# Side-chain replacements in a minibinder against arsenate reductase

The starting design was a 93-residue minibinder, modelled with one of its strands lying along a strand of arsenate reductase from Actinomycetes. All structures and binding effects described here were computed rather than measured, and may be mistaken.

Target sequence: MTDGPVNAPTPTSDAPAGPTVLFVCTHNAGRSQMALGFFNRLVGDRATGCSGGSTPGSALNPLVVRAMAERGIDISGEYPKRWTHDLVRAADVVIDMGCGDADPILTGHRFEQWWLPDPADRDLDEVRAIRDSIEQRVRRLVTDLGLPVVDRARV

Starting design: SKYGPKIEFLKKLKNGEEIAVIIEQLGEDFVAITIKIKDKKGKEYIFRKEPQIPFSNADKIGKRIIKYLEENIEKIRGINISKIDLDEFLKVN

On binder strand 4, I46 formed backbone hydrogen bonds with target H109 and F111, and R48 did so with target F111 and Q113. Binder Y45, I46, F47 and R48 rested against target H109, R110, F111 and E112, respectively. At one end, binder E50 formed a salt bridge with target R137, and binder F30 met target W115. At the other, on binder helix 2, N80 hydrogen-bonded to the backbone of target L106 and S82 touched target F111. Below, residues numbered above 100 belong to the target, and all others to the binder.

## The interface margins

Round 1 made the replacement E24L on binder strand 2, where the glutamate had no lasting target contact. The prediction was that E24L may render the binder far less potent at binding than the starting design, which remained the incumbent (the best design so far). The variant could not be placed reliably. The lost charge may have complemented the target's arginines, but the contacts offered no direct explanation.

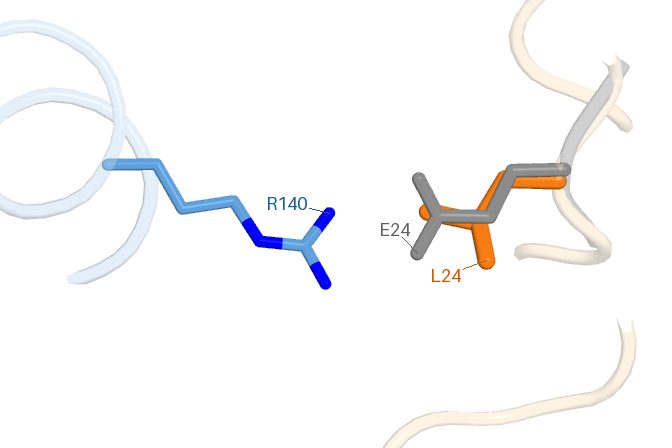
E24L on the earlier pose near target R140, with the old side chain gray, the new one orange and target residues blue. These views use one predicted model apiece and draw its polar contacts as dashes; the text goes by what most predictions agree on, which may be fewer bonds.

Round 2 introduced I79P in helix 2, at another position without a steady partner. Following I79P, the complex showed greatly improved predicted binding, and the variant became the incumbent. P79 lay against target T107, and binder E50 gained a backbone hydrogen bond with target Q113. Proline's restricted backbone may have settled the helix in a way that let the strand pairing extend.

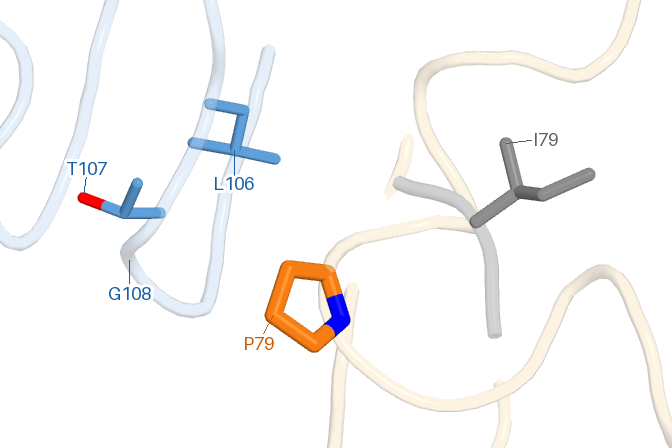
I79P beside target L106, T107 and G108, with the old binder laid onto the new pose.

## The paired strand and its flanks

Round 3 tested F30I/I46W. F30 had touched target W115, while I46 had paired with the target strand and leaned on R110. The combination was predicted to weaken affinity greatly and was dropped. Both positions kept their contacts, W46 also reached target D144, binder Y3 and E24 engaged target R140, and binder Q52 met W115. However, packing was lost between R48 and R140 and between P79 and T107. Added contacts evidently did not ensure a better fit, though neither replacement could be blamed alone.

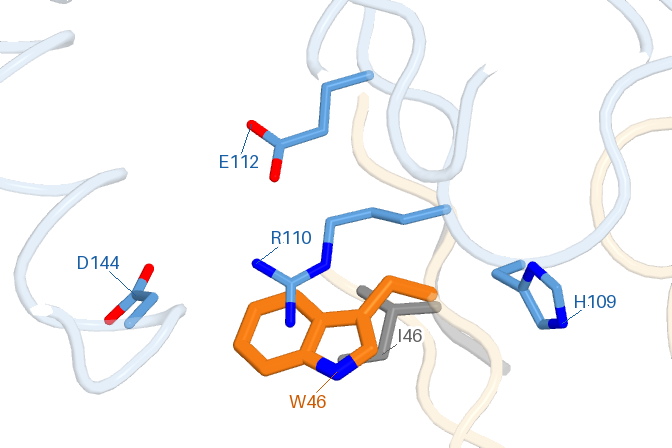
I46W with target H109, R110, E112 and D144.

Round 4 made E50Y. The glutamate had bonded to the backbone of target Q113 and W115, rested on W114 and R137, and paired with the charge of R137. Benchmarked against the incumbent, the E50Y variant ranked far lower for predicted binding. No dependable arrangement emerged, plausibly because a bulky, neutral ring could not replace the salt bridge.

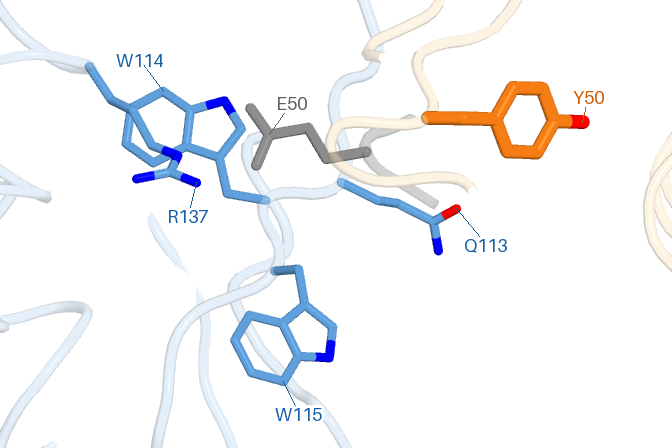
E50Y on the earlier pose, with target Q113, W114, W115 and R137.

Round 5 applied K49N to a lysine that had lain against target Q113 and hydrogen-bonded to it. Here K49N sharply lowered computed binding. N49 still touched Q113, as F47 now did, but its hydrogen bond was gone, along with the E50–Q113 backbone bond. Asparagine was perhaps too short to secure this end of the pairing.

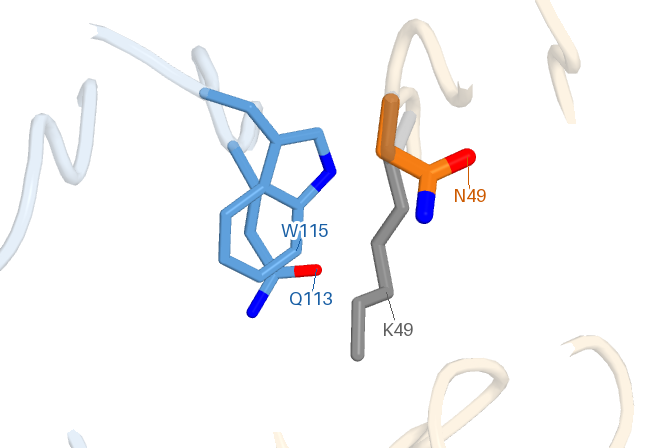
K49N with target Q113 and W115.

Round 6 tested S82K in helix 2, where serine had touched target L106 and F111. Modelling indicated that S82K may leave the binder much less potent at binding than the incumbent. K82 retained only L106, and P79 parted from T107. A long, charged side chain probably suited this hydrophobic patch poorly.

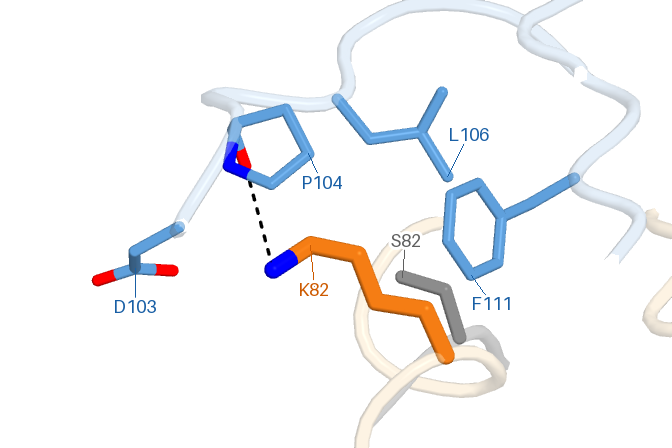
S82K with target D103, P104, L106 and F111.

Round 7 combined K49I/E50D, altering the lysine bonded to target Q113 and the glutamate that spanned Q113 to W115 and paired with R137. Following K49I/E50D, the modelled complex showed severely impaired binding. D50 kept the salt bridge and its hold on W114 and W115, but both positions lost their hydrogen bonds to Q113, and P79 left T107. The charge pair alone thus seemed insufficient, although the two effects were not separated.

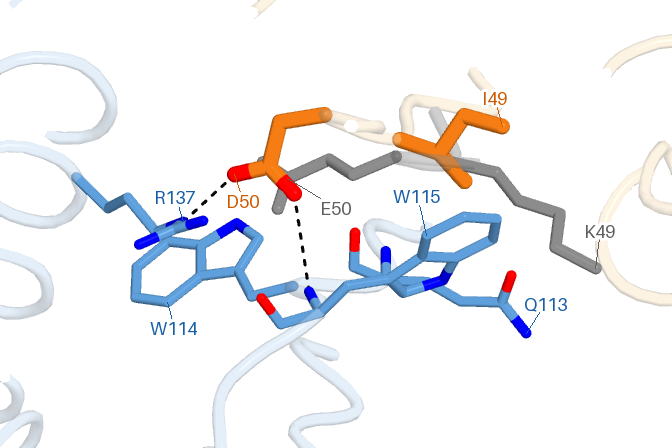
K49I/E50D with target Q113, W114, W115 and R137.

Round 8 tested F47Y/P79E, at residues that had rested on target F111 and T107, respectively. These replacements greatly weakened expected affinity, and the binder found no well-defined position. Both added polarity at packing sites, and P79E also removed the proline's constraint, so either could have been responsible.

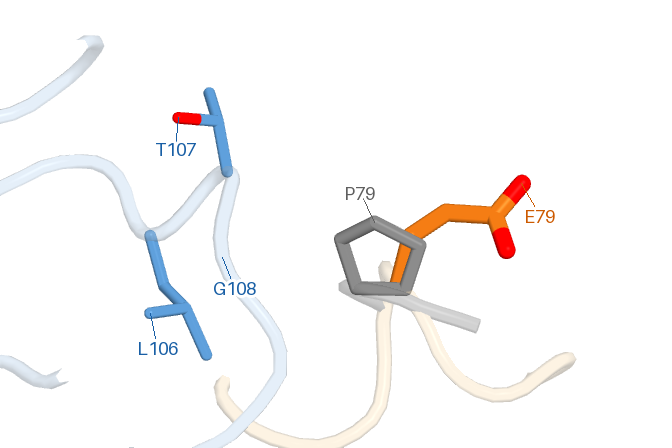
P79E on the earlier pose, with target L106, T107 and G108.

## Helix 2 against the target loop

Round 9 made S82F, replacing the serine beside target L106 and F111. Benchmarked against the incumbent, the S82F variant ranked higher for predicted binding and was carried forward with I79P. The ring contacted L106, G108, H109, R110 and F111, although P79 no longer met T107. A broad nonpolar face probably covered the junction of target loop and strand more fully than serine could.

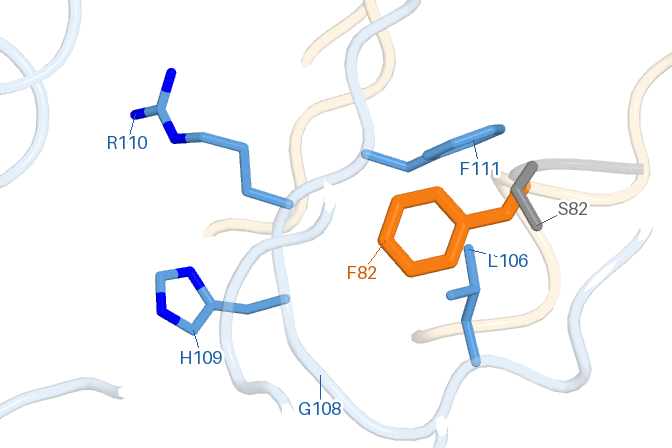
S82F with target L106, G108, H109, R110 and F111.

Round 10 exchanged that ring, spread between target L106 and F111, through F82L. Here F82L lowered predicted binding, and F82 stayed. Leucine kept the same partners except G108, suggesting that ring size and flatness mattered in addition to hydrophobicity.

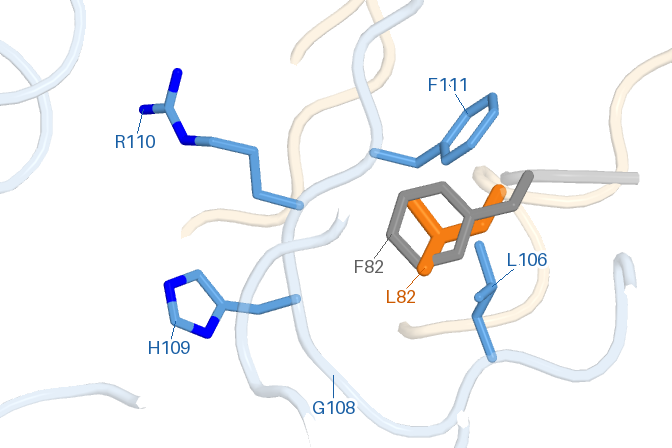
F82L with target L106, G108, H109, R110 and F111.

## The centre of the paired strand

Round 11 introduced R48P. Besides its backbone bonds to target F111 and Q113, the arginine had formed a salt bridge with E112 while lying near the like charge of R140. The computation suggested that R48P may render the binder far less potent at binding than the incumbent. No reliable complex was obtained. Proline lacks the amide hydrogen used in strand pairing and probably disrupted it.

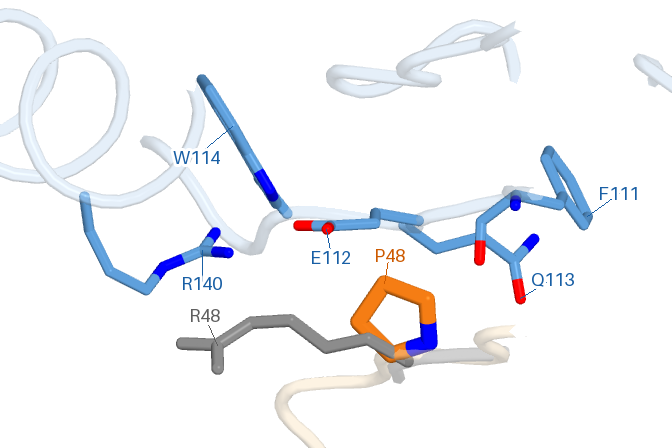
R48P on the earlier pose, with target F111, E112, Q113, W114 and R140.

Round 12 tried R48F at the same arginine, the partner of target E112. Following R48F, predicted binding was severely impaired, and the binder's placement was uncertain. Phenylalanine can form the backbone bonds, so the likelier difficulty was a large hydrophobic ring beside the charged E112 and R140.

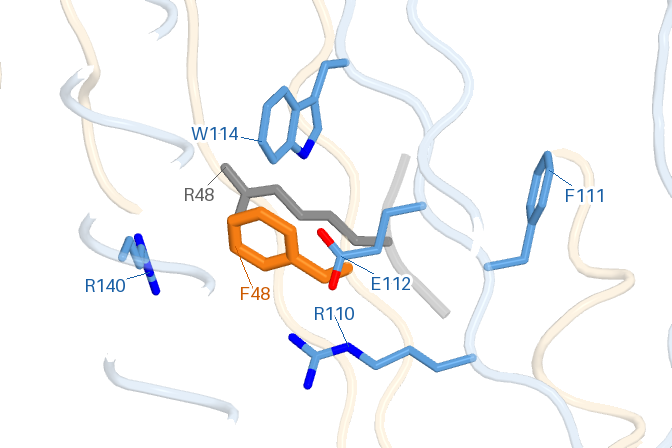
R48F with target R110, F111, E112, W114 and R140.

Round 13 made F47M, where the ring had pressed against target F111. The replacement was predicted to weaken affinity greatly. M47 held no persistent target contact, the binder shifted, and F82 lost L106 and G108. The rigid ring may have set the binder's orientation in a way that flexible methionine could not.

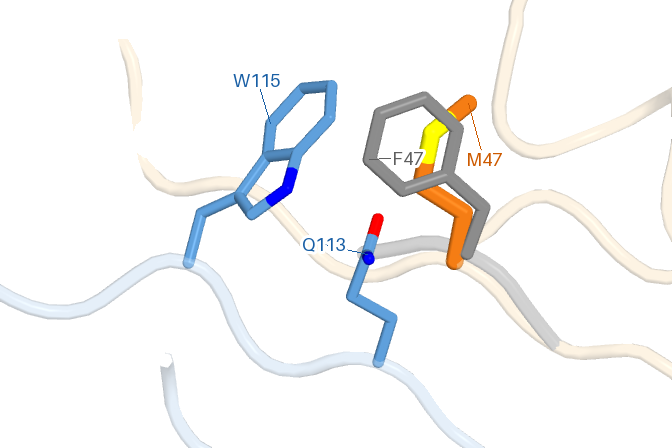
F47M near target Q113 and W115, with the old binder laid onto the new pose.

Round 14 tested R48H, again at the arginine near target E112 and R140. Benchmarked against the incumbent, the R48H variant ranked about equally for predicted binding, and R48 was retained. Histidine preserved the backbone bonds and the packing against E112 without the salt bridge, while binder E24 gained a salt bridge with R140. That new pair, or relief from charge repulsion, may have offset the loss.

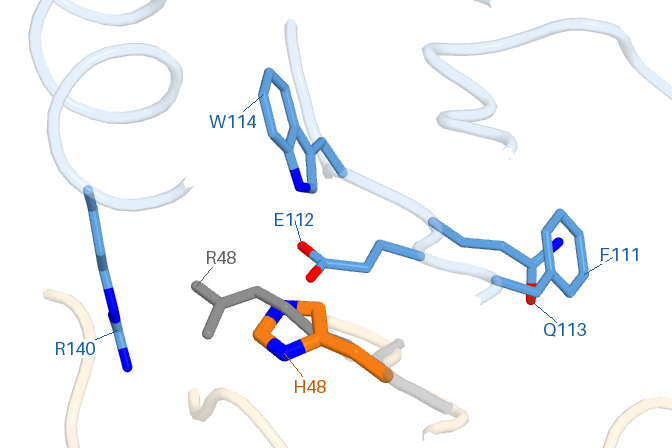
R48H with target F111, E112, Q113, W114 and R140.

## The two ends of the interface

Round 15 combined D29N/Y45F. D29, in a binder loop, had no steady partner, and Y45 had rested on target H109. Here D29N/Y45F raised computed binding, and both replacements entered the incumbent. N29 likewise made no lasting contact, F45 stayed on H109, and binder Q52 gained contact with target W115. Removing either a charge or a hydroxyl could have helped, and the contacts did not settle which.

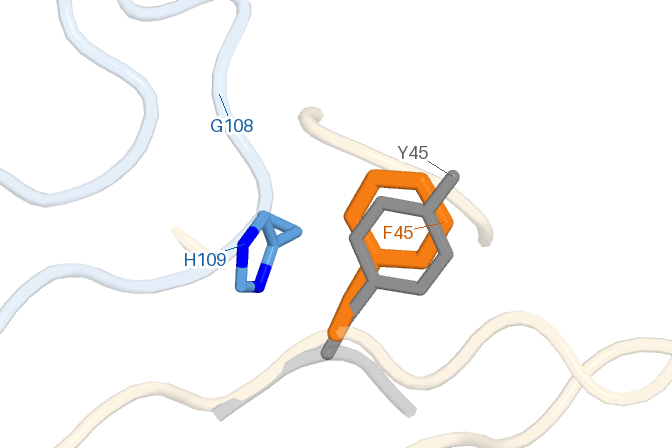
Y45F with target G108 and H109.

Round 16 tested F30I/E50Q, changing the ring on target W115 and the glutamate that bound the target backbone and R137. By prediction, the pair may make the binder far less potent at binding than the incumbent. No trustworthy placement resulted. Neutral glutamine cannot form the salt bridge, which was a plausible cause, but F30I was never tested alone and may have contributed.

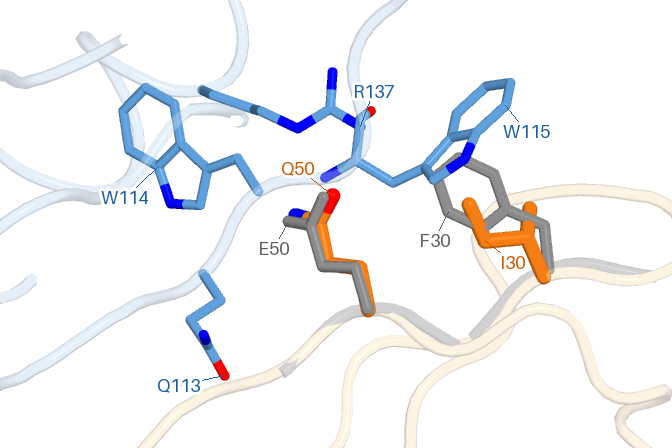
F30I/E50Q on the earlier pose, with target Q113, W114, W115 and R137.

Round 17 made F82S, restoring serine where the ring had covered target L106 and G108 through F111. Following F82S, the complex showed much poorer predicted binding. Serine touched only F111. P79 regained T107, but this apparently did not repay the lost coverage.

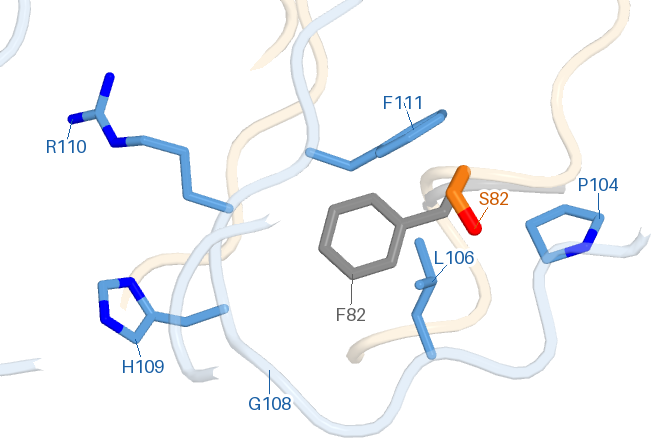
F82S with target P104, L106, G108, H109, R110 and F111.

Round 18 tried F82H, at the same ring across the target's loop and strand. The replacement weakened expected affinity and was not kept. H82 met L106 and F111 but missed G108, H109 and R110, while P79 again touched T107. The smaller, more polar ring probably filled the site less well.

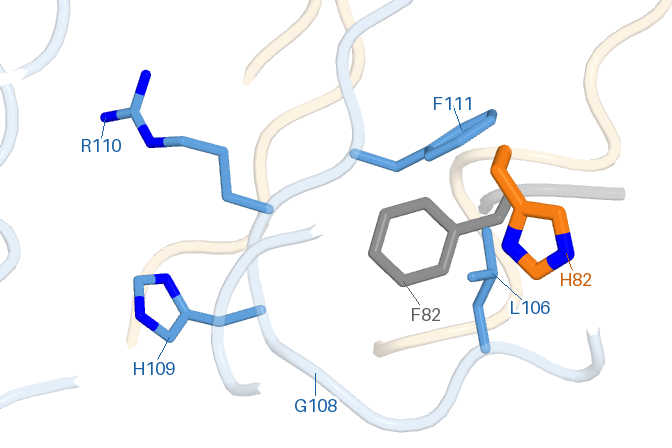
F82H with target L106, G108, H109, R110 and F111.

## The complete interface

The best design was the incumbent from round 15, D29N/Y45F/I79P/S82F. It ranked far above the starting design for predicted binding, and its interface, which also placed binder K43 against target H109, was modelled with confidence.

Final design: SKYGPKIEFLKKLKNGEEIAVIIEQLGENFVAITIKIKDKKGKEFIFRKEPQIPFSNADKIGKRIIKYLEENIEKIRGPNIFKIDLDEFLKVN

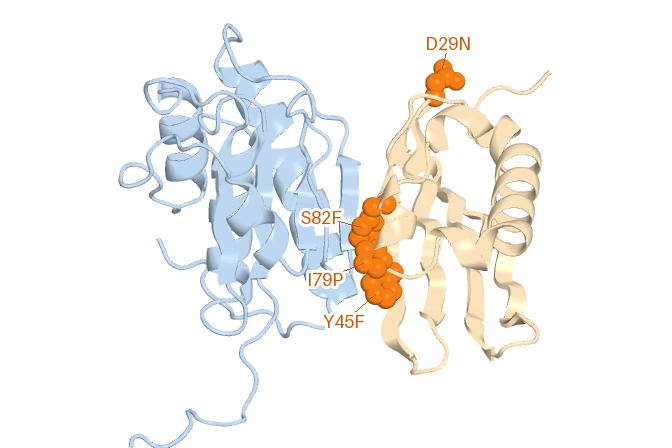
The final complex, with the target pale blue, the binder pale orange and side chains that differ from the start as orange spheres.

The predictions favored a binder whose backbone at positions 46, 48 and 50 paired with target H109, F111 and Q113. Along that stretch they preferred phenylalanine at 47 against F111, arginine or histidine at 48 beside E112, lysine at 49 to reach Q113, and glutamate at 50 opposite R137. In helix 2 they favored proline at 79, possibly for its backbone shape since its T107 contact did not persist, and phenylalanine at 82 over leucine, histidine, serine or lysine. N29 and F45 were supported only as a pair, and F30 and I46 were replaced only in combinations, which fared poorly.

They disfavored proline or phenylalanine at 48, methionine at 47, shorter side chains at 49, and loss of the charge at 50. They also disfavored leucine in place of E24, a reminder that a residue without a steady target contact may still matter.